What is the target here, and where does the antibody sit on it? The target is a DUF2513 domain-containing protein from Veillonella, and the sequence shown may be only one domain of it. The binder is an antibody Fv, a heavy and a light variable domain, with residues numbered sequentially along each chain. All structures and binding outcomes below are computed estimates, and only experiments could confirm them.

Target sequence: MKIDYSLCRDILLTVQNSPLPSVNNNDSINFPDINRIIIDYHIHILVYNGLLSGKNASSKSRDYLYLDLALTHDGQQFVDLLSSDTIWNKVKDYAIQKAIPLTFDTLIHIAQSLL

Starting design: VH: EVKLEESGGGLVQPGGSMKLSCAASGFTGKIRGMDWVRQSPEKGLEWVAEIFSPEDEQAIHYAESVKGRFTVSRDDSKSSVYLQMNSLRAEDTGIYYCSGPNYNYWGQGTLVTVSA VL: QVVLTQSPGIMSASPGEKVTITCSASSSVSFIYWFQQKPGTSPKLWIYSTSNLNSGVPARFRGSGSGTSYSLTISRMEAEDAATYYCQQLSLLPLTFGGGTKLEIK

The two are predicted to dock like this:
Amino acid sequence: MKIDYSLCRDILLTVQNSPLPSVNNNDSINFPDINRIIIDYHIHILVYNGLLSGKNASSKSRDYLYLDLALTHDGQQFVDLLSSDTIWNKVKDYAIQKAIPLTFDTLIHIAQSLL
Amino acid sequence: EVKLEESGGGLVQPGGSMKLSCAASGFTGKIRGMDWVRQSPEKGLEWVAEIFSPEDEQAIHYAESVKGRFTVSRDDSKSSVYLQMNSLRAEDTGIYYCSGPNYNYWGQGTLVTVSA
Amino acid sequence: QVVLTQSPGIMSASPGEKVTITCSASSSVSFIYWFQQKPGTSPKLWIYSTSNLNSGVPARFRGSGSGTSYSLTISRMEAEDAATYYCQQLSLLPLTFGGGTKLEIK
Repeated sequence: MKIDYSLCRDILLTVQNSPLPSVNNNDSINFPDINRIIIDYHIHILVYNGLLSGKNASSKSRDYLYLDLALTHDGQQFVDLLSSDTIWNKVKDYAIQKAIPLTFDTLIHIAQSLL
Repeated sequence: EVKLEESGGGLVQPGGSMKLSCAASGFTGKIRGMDWVRQSPEKGLEWVAEIFSPEDEQAIHYAESVKGRFTVSRDDSKSSVYLQMNSLRAEDTGIYYCSGPNYNYWGQGTLVTVSA
Repeated sequence: QVVLTQSPGIMSASPGEKVTITCSASSSVSFIYWFQQKPGTSPKLWIYSTSNLNSGVPARFRGSGSGTSYSLTISRMEAEDAATYYCQQLSLLPLTFGGGTKLEIK
């Protein structure tokens, strides 16, 4: 499954906007027109890449389940740089024009260069 | 087919000025980005500047060695990008290319010689 | 800024030999580009995003690497491959090129 970096950003923003230091689990993070499996996979990608922390609670009945999801320092830096839709769209457009592959690293580096 | 053509190079004394042009043809729509790259025997290829023009704004970035001396501009009505070079130094000597932002197309280059 | 060091600076290879050109970055980058340039011509984008061959590039070319260490490999040298090859990083401004590797045919 191809990583949707816009969804990754939306997940991180959802966790940032929580009034608590962490959200209970994956089910606290919802988007109306996006399948649960897709959201769960992207949460896993964010944990694996060190932008979220969480306790792995995956099982045979539920893939990619995490408890106590919270932003890491890297996750907080990502959303601090890229929370603005204007900046996000500029960064994506620059990457498209330069044929830069989208990754968490390239997104951060472009944002730092353009700001 | 996209085609880029540089012009405006030549001989100039140190401290002088020169304006290079990059004319583009074969684009659908307006030019959204362009890079200037120069080449010399001593340094090889060296990135000089870029202009990136998202829908509502534009960003221009320069190599540290040319910042404050070189200015990029554009004229969309002529499908052209320009490089104004001021306070020229001997180390600015080289062939100047314009290239698309992903480097898939390059002009033929125009020679700039900075010599007393 | 990120300094790219290419090795070797000059090399020769006989037809059919395997050729490897390296590009070392002074700090980690996410990907690199490779350019081929023949005398009297403009550079050509040869390999983009580390490993993708640009249109018209023969299948004997291969790009690989990650982090600070990247390479361009030719499985079997041909006379038309004699050229200067440059690597470039586009991860951080200012954009930077390697010093080039001149590849000659024996």

The site on the target is two helical stretches joined by a loop. The first helix offers N89, K90, D93, Y94, I96, Q97 and K98; the loop offers A99, I100 and P101; the second helix offers D105, T106, H109, I110, S113 and L114. It therefore mixes positive, negative, polar and greasy patches. In the starting design, the heavy chain lies mostly over the first helix, and the light chain over the loop and the second helix.

Problem: The first variant carries two neighbouring light-chain CDR-L3 substitutions, S91L+L92I. S91 only grazes target H109, while L92 packs against it. What does a larger, greasier residue at 91 do?

Solution: The variant is predicted to improve binding by a large margin, and it becomes the working design. L91 now packs on T106 and H109, and I92 keeps its contact with H109. The likely reason is added hydrophobic contact at 91, though the two substitutions are not separated.

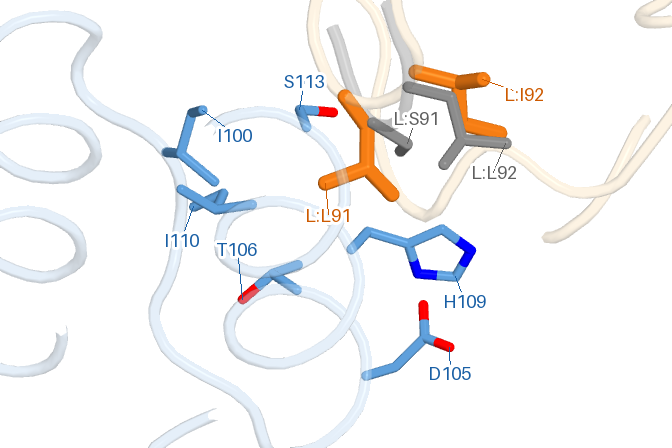
Light S91L and L92I near target residues I100, D105, T106, H109, I110 and S113, with the old side chains gray, the new ones orange and the target blue. Only one of the repeated predictions is pictured each time, with dashes for its possible hydrogen bonds; a bond that most other predictions lack is treated as absent in the text.

Problem: Heavy N102S is joined to light L91T. N102, in CDR-H3, packs on K98; L91 packs on T106 and H109. Can smaller, polar side chains serve as well?

Solution: This variant is far inferior by the score, so the working design stands. S102 makes only slight contact with K98 and A99, and T91 reaches I100 and T106 but no longer H109. The salt bridge from heavy R32 to D93 also disappears. Lost contact area probably contributes, but the pair cannot be split.

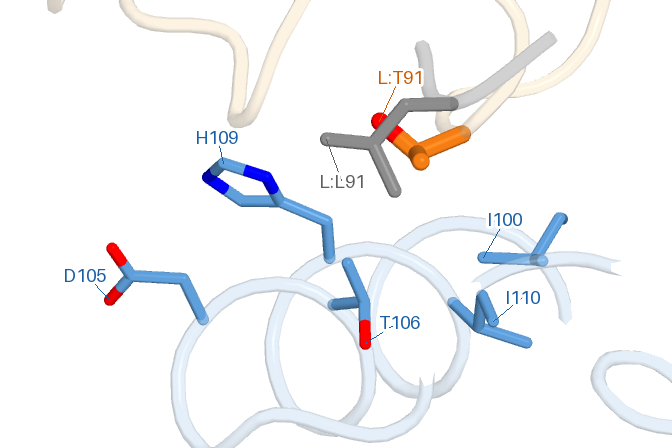
Light L91T beside target residues I100, D105, T106, H109 and I110.

Problem: Heavy G33V, in CDR-H1, comes with light L90A, in CDR-L3. G33 touches Q97 only lightly, and L90 does the same to K98 and I100. Does a side chain at heavy 33 help?

Solution: In silico, the variant performs about as well as the working design, which is kept. V33 packs on K98, and A90 still brushes I100. Elsewhere, heavy E57 loses its salt bridge with K90 and heavy P101 its packing on Q97. Gains and losses may simply offset one another.

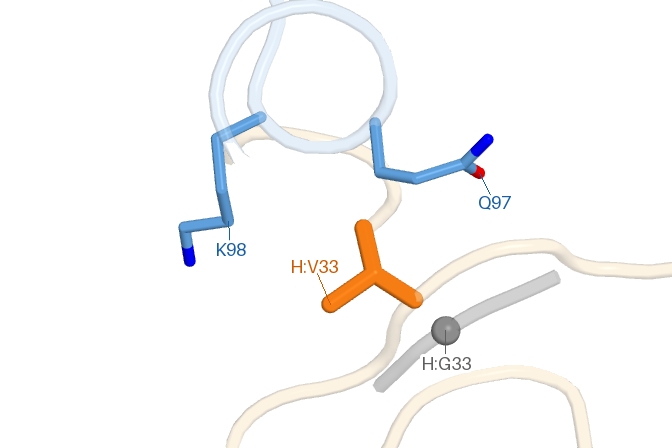
Heavy G33V near target residues Q97 and K98, with the old binder laid onto the new pose.

Problem: Four substitutions arrive together: heavy S53N and light S51N+L91S+I92L. Neither S53 nor S51 has a lasting contact with the target, whereas L91 packs on T106 and H109, and I92 on H109. What happens when 91 returns to serine and 92 to leucine amid these changes?

Solution: The variant underperforms badly in silico, and the working design is unchanged. The model gives no pose reliable enough to read new contacts from. Losing the greasy side chain at 91 is a plausible contributor, but not a proven one.

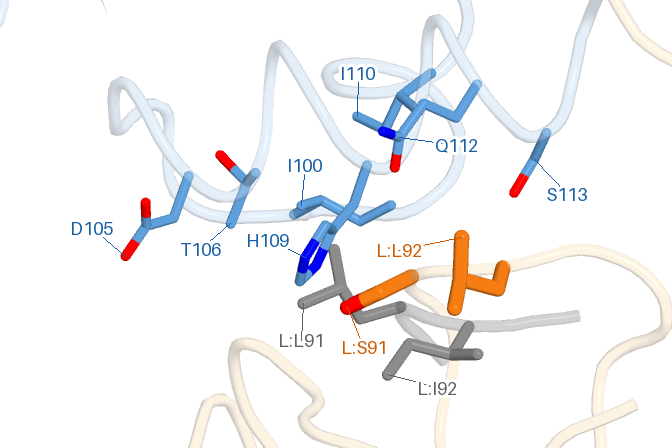
Light L91S and I92L near target residues I100, D105, T106, H109, I110, Q112 and S113.

Problem: Heavy D56T, in CDR-H2, is paired with light L91M. D56 has no lasting contact with the target; L91 packs on T106 and H109. Is methionine, also hydrophobic but more flexible, a fair stand-in for leucine?

Solution: The pair is predicted to impair binding severely, so the working design carries on. No trustworthy pose is available, and the contacts therefore cannot explain the result. Hydrophobic character alone may not be enough at 91, although D56T could also matter.

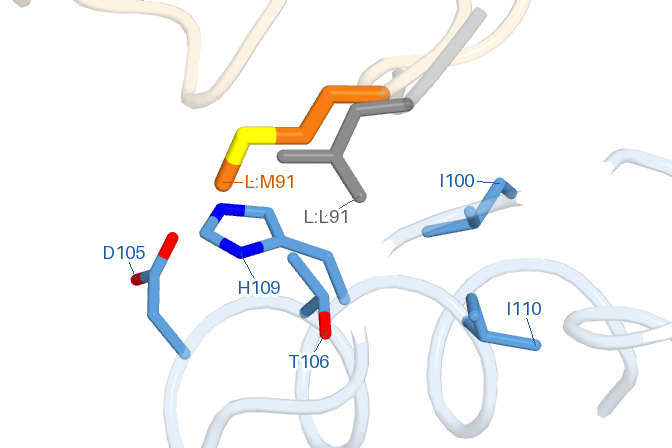
Light L91M near target residues I100, D105, T106, H109 and I110, with the variant laid onto the earlier design's pose.

Problem: Two heavy-chain substitutions, E57F+P101Q, change CDR-H2 and CDR-H3. E57 forms a salt bridge with K90. P101 packs on Q97, and its backbone hydrogen-bonds to K98. Can an aromatic ring replace the charge?

Solution: The variant is inferior by the score, and the working design remains. F57 packs on K90 and L114, but the negative charge facing the lysine is gone, and Q101 keeps no lasting contact. Either loss could account for the drop.

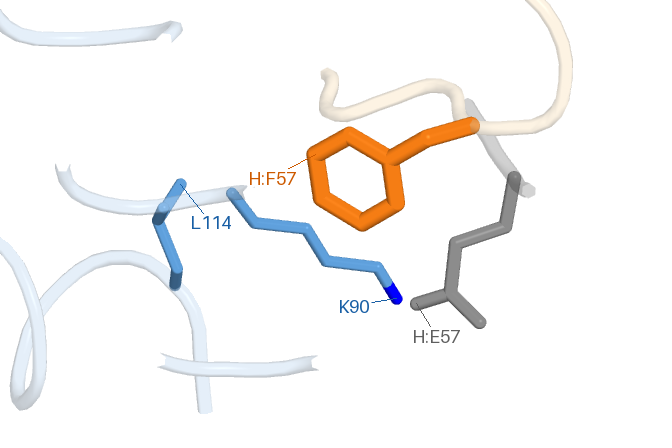
Heavy E57F beside target residues K90 and L114.

Problem: The next variant combines heavy E57D+N102K with light L91S+I92S. E57 pairs with K90, N102 packs on K98, L91 packs on T106 and H109, and I92 on H109. How well do a shorter acid, a new lysine and two small polar residues fit?

Solution: It underperforms by a wide margin in silico and is not adopted. The pose is too uncertain to assign contacts. K102 would bring positive charge to a spot beside K98, which is a likely handicap, but four substitutions share the result.

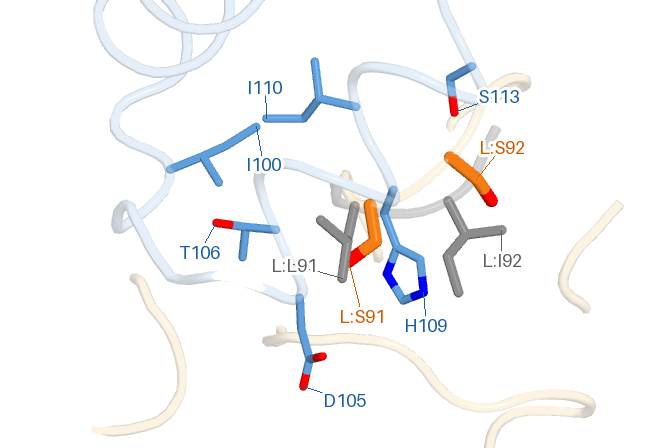
Light L91S and I92S near target residues I100, D105, T106, H109, I110 and S113.

Problem: Heavy E50D is combined with light F31I+I92L+L93I. E50 packs on and hydrogen-bonds to Y94 and forms a salt bridge with K98. F31 packs on I100 and P101, I92 on H109, and L93 on S113. Do close relatives of these residues do the same work?

Solution: Binding is predicted to be much weaker, and the working design stays. D50 keeps the salt bridge but loses Y94, and I31 keeps I100 but loses P101. L92 and I93 hold their packing partners. The shorter acid and the missing aromatic ring probably both cost contact, in shares that remain unknown.

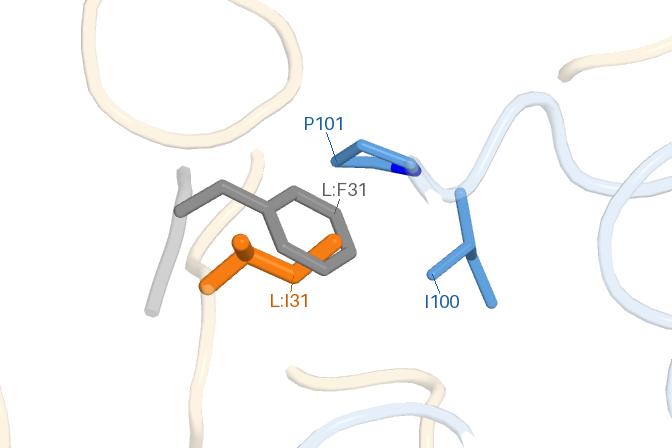
Light F31I beside target residues I100 and P101.

Problem: Two light-chain substitutions, S30I+L91I, touch CDR-L1 and CDR-L3. S30 hydrogen-bonds to D105, and L91 packs on T106 and H109. What if both positions carry isoleucine?

Solution: The variant is far inferior by the score, so nothing changes in the working design. Its pose is not dependable. I30 cannot make a side-chain hydrogen bond to D105, a likely penalty, while the effect of the branched side chain at 91 stays unresolved.

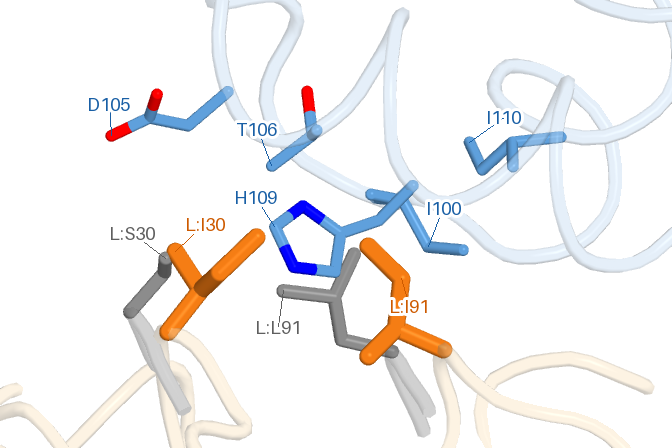
Light S30I and L91I near target residues I100, D105, T106, H109 and I110.

Problem: Four heavy-chain substitutions come at once: K30G+G33V+M34V+P54H. K30 and M34 have no lasting contact with the target, G33 lightly touches Q97, and P54 packs on K90. What might valine at 33 and histidine at 54 add?

Solution: The variant outperforms the working design in silico and replaces it. V33 packs on Q97 and K98, while H54 packs on K90 and D93 and hydrogen-bonds to D93. G30 and V34 still make no lasting contact. The new polar contact with D93 is a plausible source of the gain, but the credit is shared.

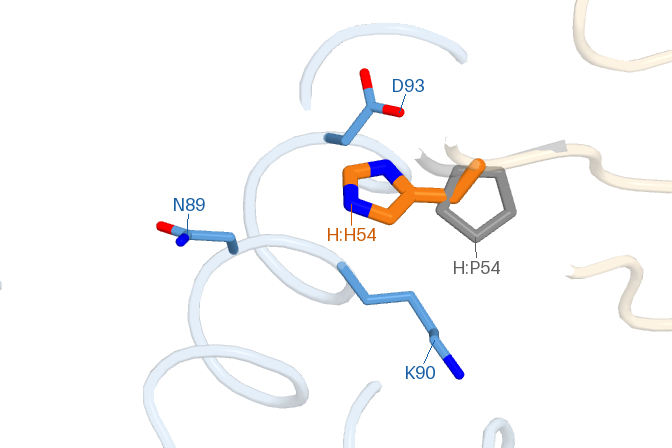
Heavy P54H near target residues N89, K90 and D93.

Problem: Heavy N102Q is paired with light L93F. N102 packs on K98 and shares a backbone-to-backbone hydrogen bond with Q97; L93 packs on S113. Do longer or larger side chains help here?

Solution: They are predicted to improve binding, and this variant becomes the working design. The side chain of Q102 hydrogen-bonds to the backbone of I96, the backbone bond with Q97 persists, and packing moves to A99. F93 still packs on S113. Glutamine's extra reach may explain part of the gain, but phenylalanine's share is unknown.

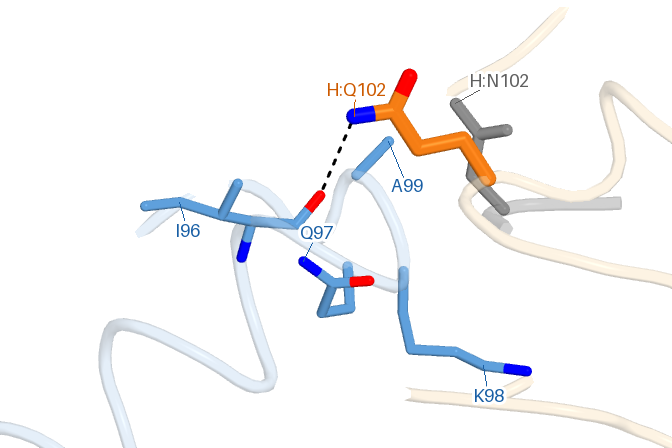
Heavy N102Q near target residues I96, Q97, K98 and A99.

Problem: Heavy R32S+E57D is joined to light I92R+F93L. R32 forms a salt bridge with D93 and packs on Q97, E57 pairs with K90, I92 only grazes H109, and F93 packs on S113. Can the charges be moved around like this?

Solution: The variant underperforms heavily in silico, and the working design is retained. S32 hydrogen-bonds to Q97 but no longer pairs with D93. D57 keeps its salt bridge, R92 gains packing and a hydrogen bond at H109, and L93 still packs on S113. The lost charge pair with D93 is a likely cost.

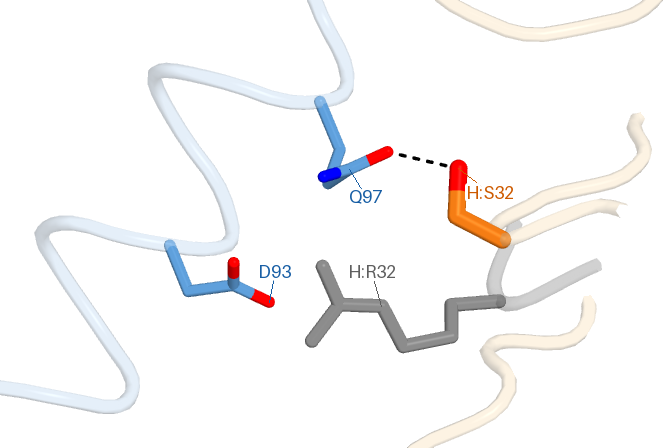
Heavy R32S beside target residues D93 and Q97.

Problem: Heavy P101Q meets light S49F, in CDR-L2. P101 slightly touches Q97; S49 packs on P101 of the target and hydrogen-bonds to the backbone of A99. Is a large ring better than a small hydroxyl at 49?

Solution: By the score the variant is inferior, and it is set aside. F49 still packs on the target's P101 but cannot make the side-chain hydrogen bond to A99, and light F31 loses its own packing on P101. Q101 is no better connected than the proline. The missing polar contact is one likely reason.

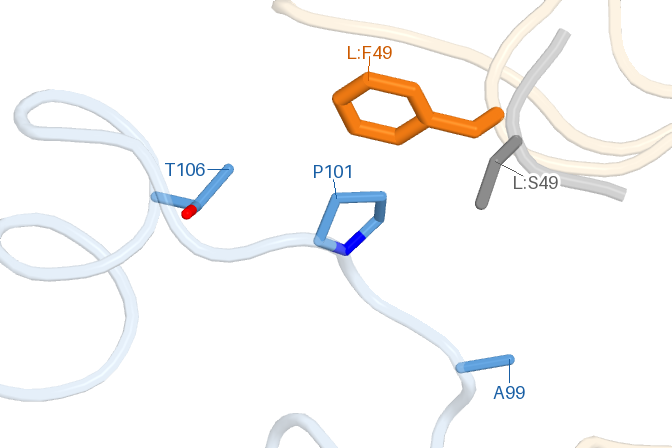
Light S49F near target residues A99, P101 and T106.

Problem: Heavy R32K+D35S+F52S comes with light L91K. R32 pairs with D93 and packs on Q97, D35 forms a salt bridge with K98, F52 packs on K90, D93, Y94 and L114, and L91 packs on T106 and H109. How much does the interface rely on these four?

Solution: Predicted binding falls sharply, and the working design is untouched. No pose can be trusted. Removing the acid that faces K98 and the ring that spans four target residues would be expected to hurt, though no single substitution can be blamed.

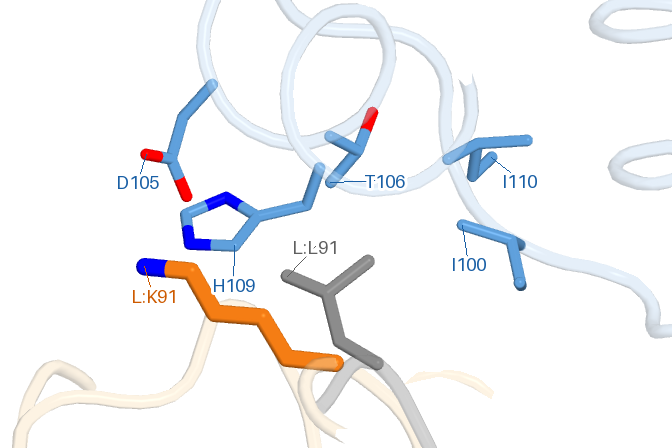
Light L91K near target residues I100, D105, T106, H109 and I110, with the variant laid onto the earlier design's pose.

Problem: Two heavy-chain substitutions, E57Q+Y103E, shift a charge from one place to another. E57 forms a salt bridge with K90, and Y103 hydrogen-bonds to K98. Does it matter which position carries the acid?

Solution: The score hardly moves, so the working design is kept. Q57 still hydrogen-bonds to K90, and E103 forms a salt bridge with K98. One charge pair is lost and another gained, which may be why the variant holds level.

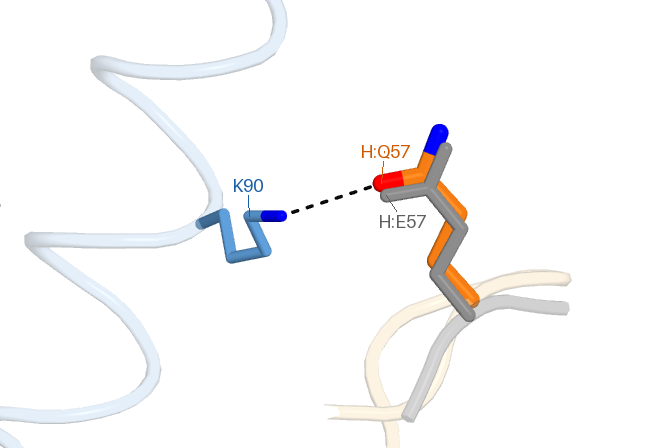
Heavy E57Q beside target residue K90.

Problem: Heavy Y103H is combined with light L95I. Y103 hydrogen-bonds to K98, and L95 only skims the same lysine. Is tyrosine special at 103?

Solution: In silico the variant is on a par with the working design, which remains in place. H103 keeps the hydrogen bond to K98, and I95 skims it as before. Because the main contact survives, a level result is unsurprising.

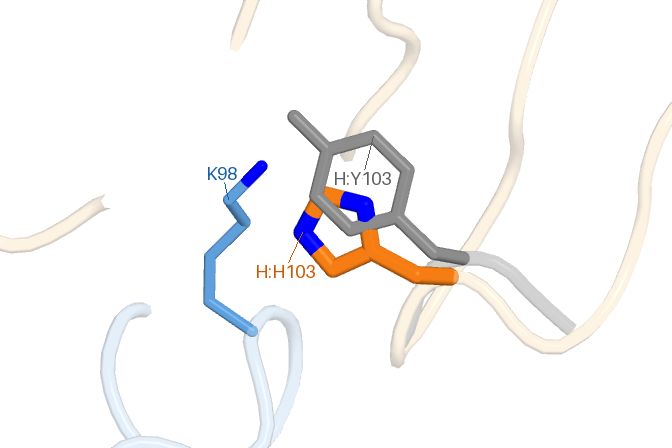
Heavy Y103H beside target residue K98.

Problem: Heavy V33G+H54P restores two of the starting residues. V33 packs on Q97 and K98; H54 packs on K90 and D93 and hydrogen-bonds to D93. What do these two contribute to the working design?

Solution: Without them, binding is predicted to be far weaker, and the working design keeps both. G33 has only a backbone hydrogen bond to Q97, and P54 scarcely meets D93. Heavy F52 loses K90 and L114, and E57 loses its salt bridge. This suggests that the pair matters, but not which member matters more.

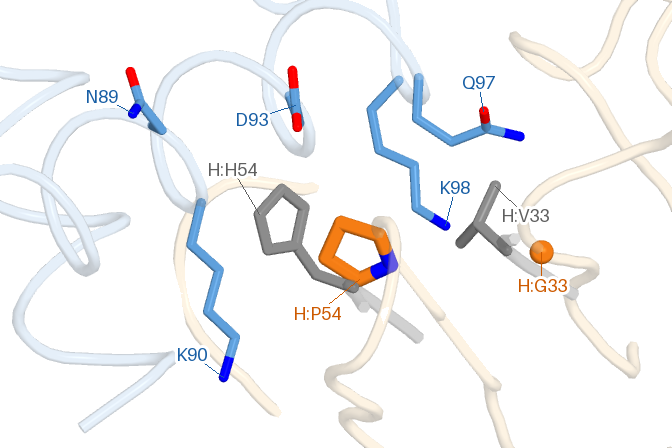
Heavy V33G and H54P near target residues N89, K90, D93, Q97 and K98.

Problem: Heavy E57V is paired with light F93Y. E57 forms a salt bridge with K90, and F93 packs on S113. Can an uncharged, greasy residue hold position 57 while tyrosine takes over 93?

Solution: The variant is far inferior by the score, and the working design stands. V57 just brushes K90. Y93 still packs on S113 and even adds a hydrogen bond to Y94, so the contacts point to the lost charge at 57, without excluding harm from the tyrosine.

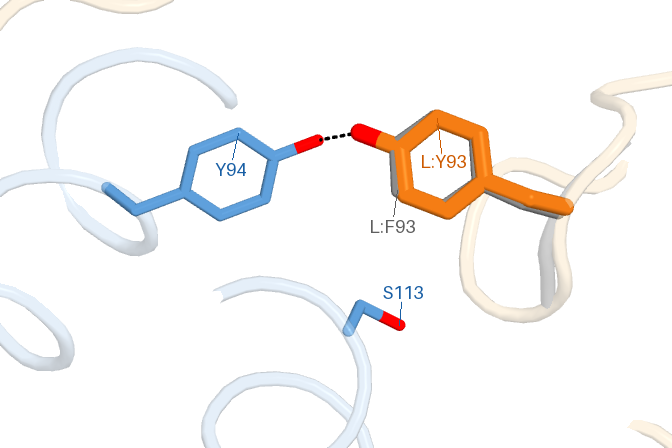
Light F93Y beside target residues Y94 and S113.

Which design comes out best overall? It is the one that combines light S91L+L92I+L93F with heavy K30G+G33V+M34V+P54H+N102Q, and it is predicted to bind far better than the starting design.

Final design: VH: EVKLEESGGGLVQPGGSMKLSCAASGFTGGIRVVDWVRQSPEKGLEWVAEIFSHEDEQAIHYAESVKGRFTVSRDDSKSSVYLQMNSLRAEDTGIYYCSGPQYNYWGQGTLVTVSA VL: QVVLTQSPGIMSASPGEKVTITCSASSSVSFIYWFQQKPGTSPKLWIYSTSNLNSGVPARFRGSGSGTSYSLTISRMEAEDAATYYCQQLLIFPLTFGGGTKLEIK

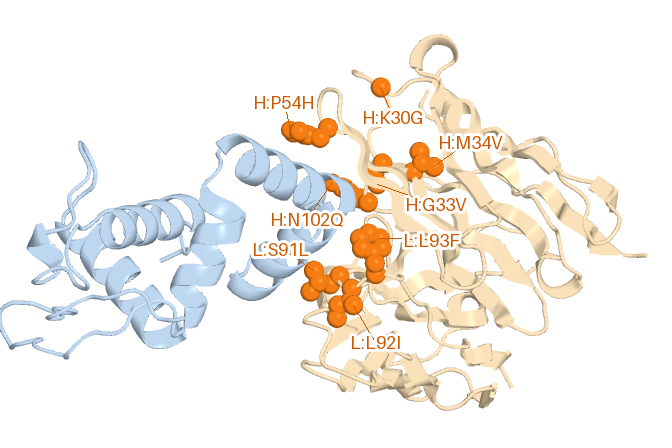
The whole final complex, with the target pale blue, the binder pale orange and the side chains that differ from the start shown as orange spheres.

What does this target want from a binder? The predictions favor opposite charges on the first helix: heavy D35 and E50 facing K98, heavy R32 facing D93, and heavy 57 facing K90. At 57, glutamate looks safest. Glutamine holds level when an acid is added at 103, while phenylalanine and valine appear only in weaker variants. So does aspartate, even where its salt bridge remains.

Around these charges, the predictions favor contact area: valine at heavy 33, phenylalanine at heavy 52, and histidine at heavy 54 to reach K90 and D93. At heavy 102, glutamine does better than asparagine, while serine and lysine appear only in far weaker variants. Heavy 103 is tolerant: tyrosine, histidine and glutamate all keep a polar contact with K98.

Over the loop and second helix, light F31 covers I100 and P101, S30 and S49 supply small polar contacts, and F93 packs on S113. Leucine at light 91 is the clearest preference, since serine, threonine, methionine, isoleucine and lysine all appear in far weaker variants.

What should be avoided? The predictions disfavor stripping charge from heavy 32 or 35, shrinking the side chains at heavy 33 and 54 together, and putting polar residues at light 91. Most substitutions were tried in company, so these remain leanings rather than rules.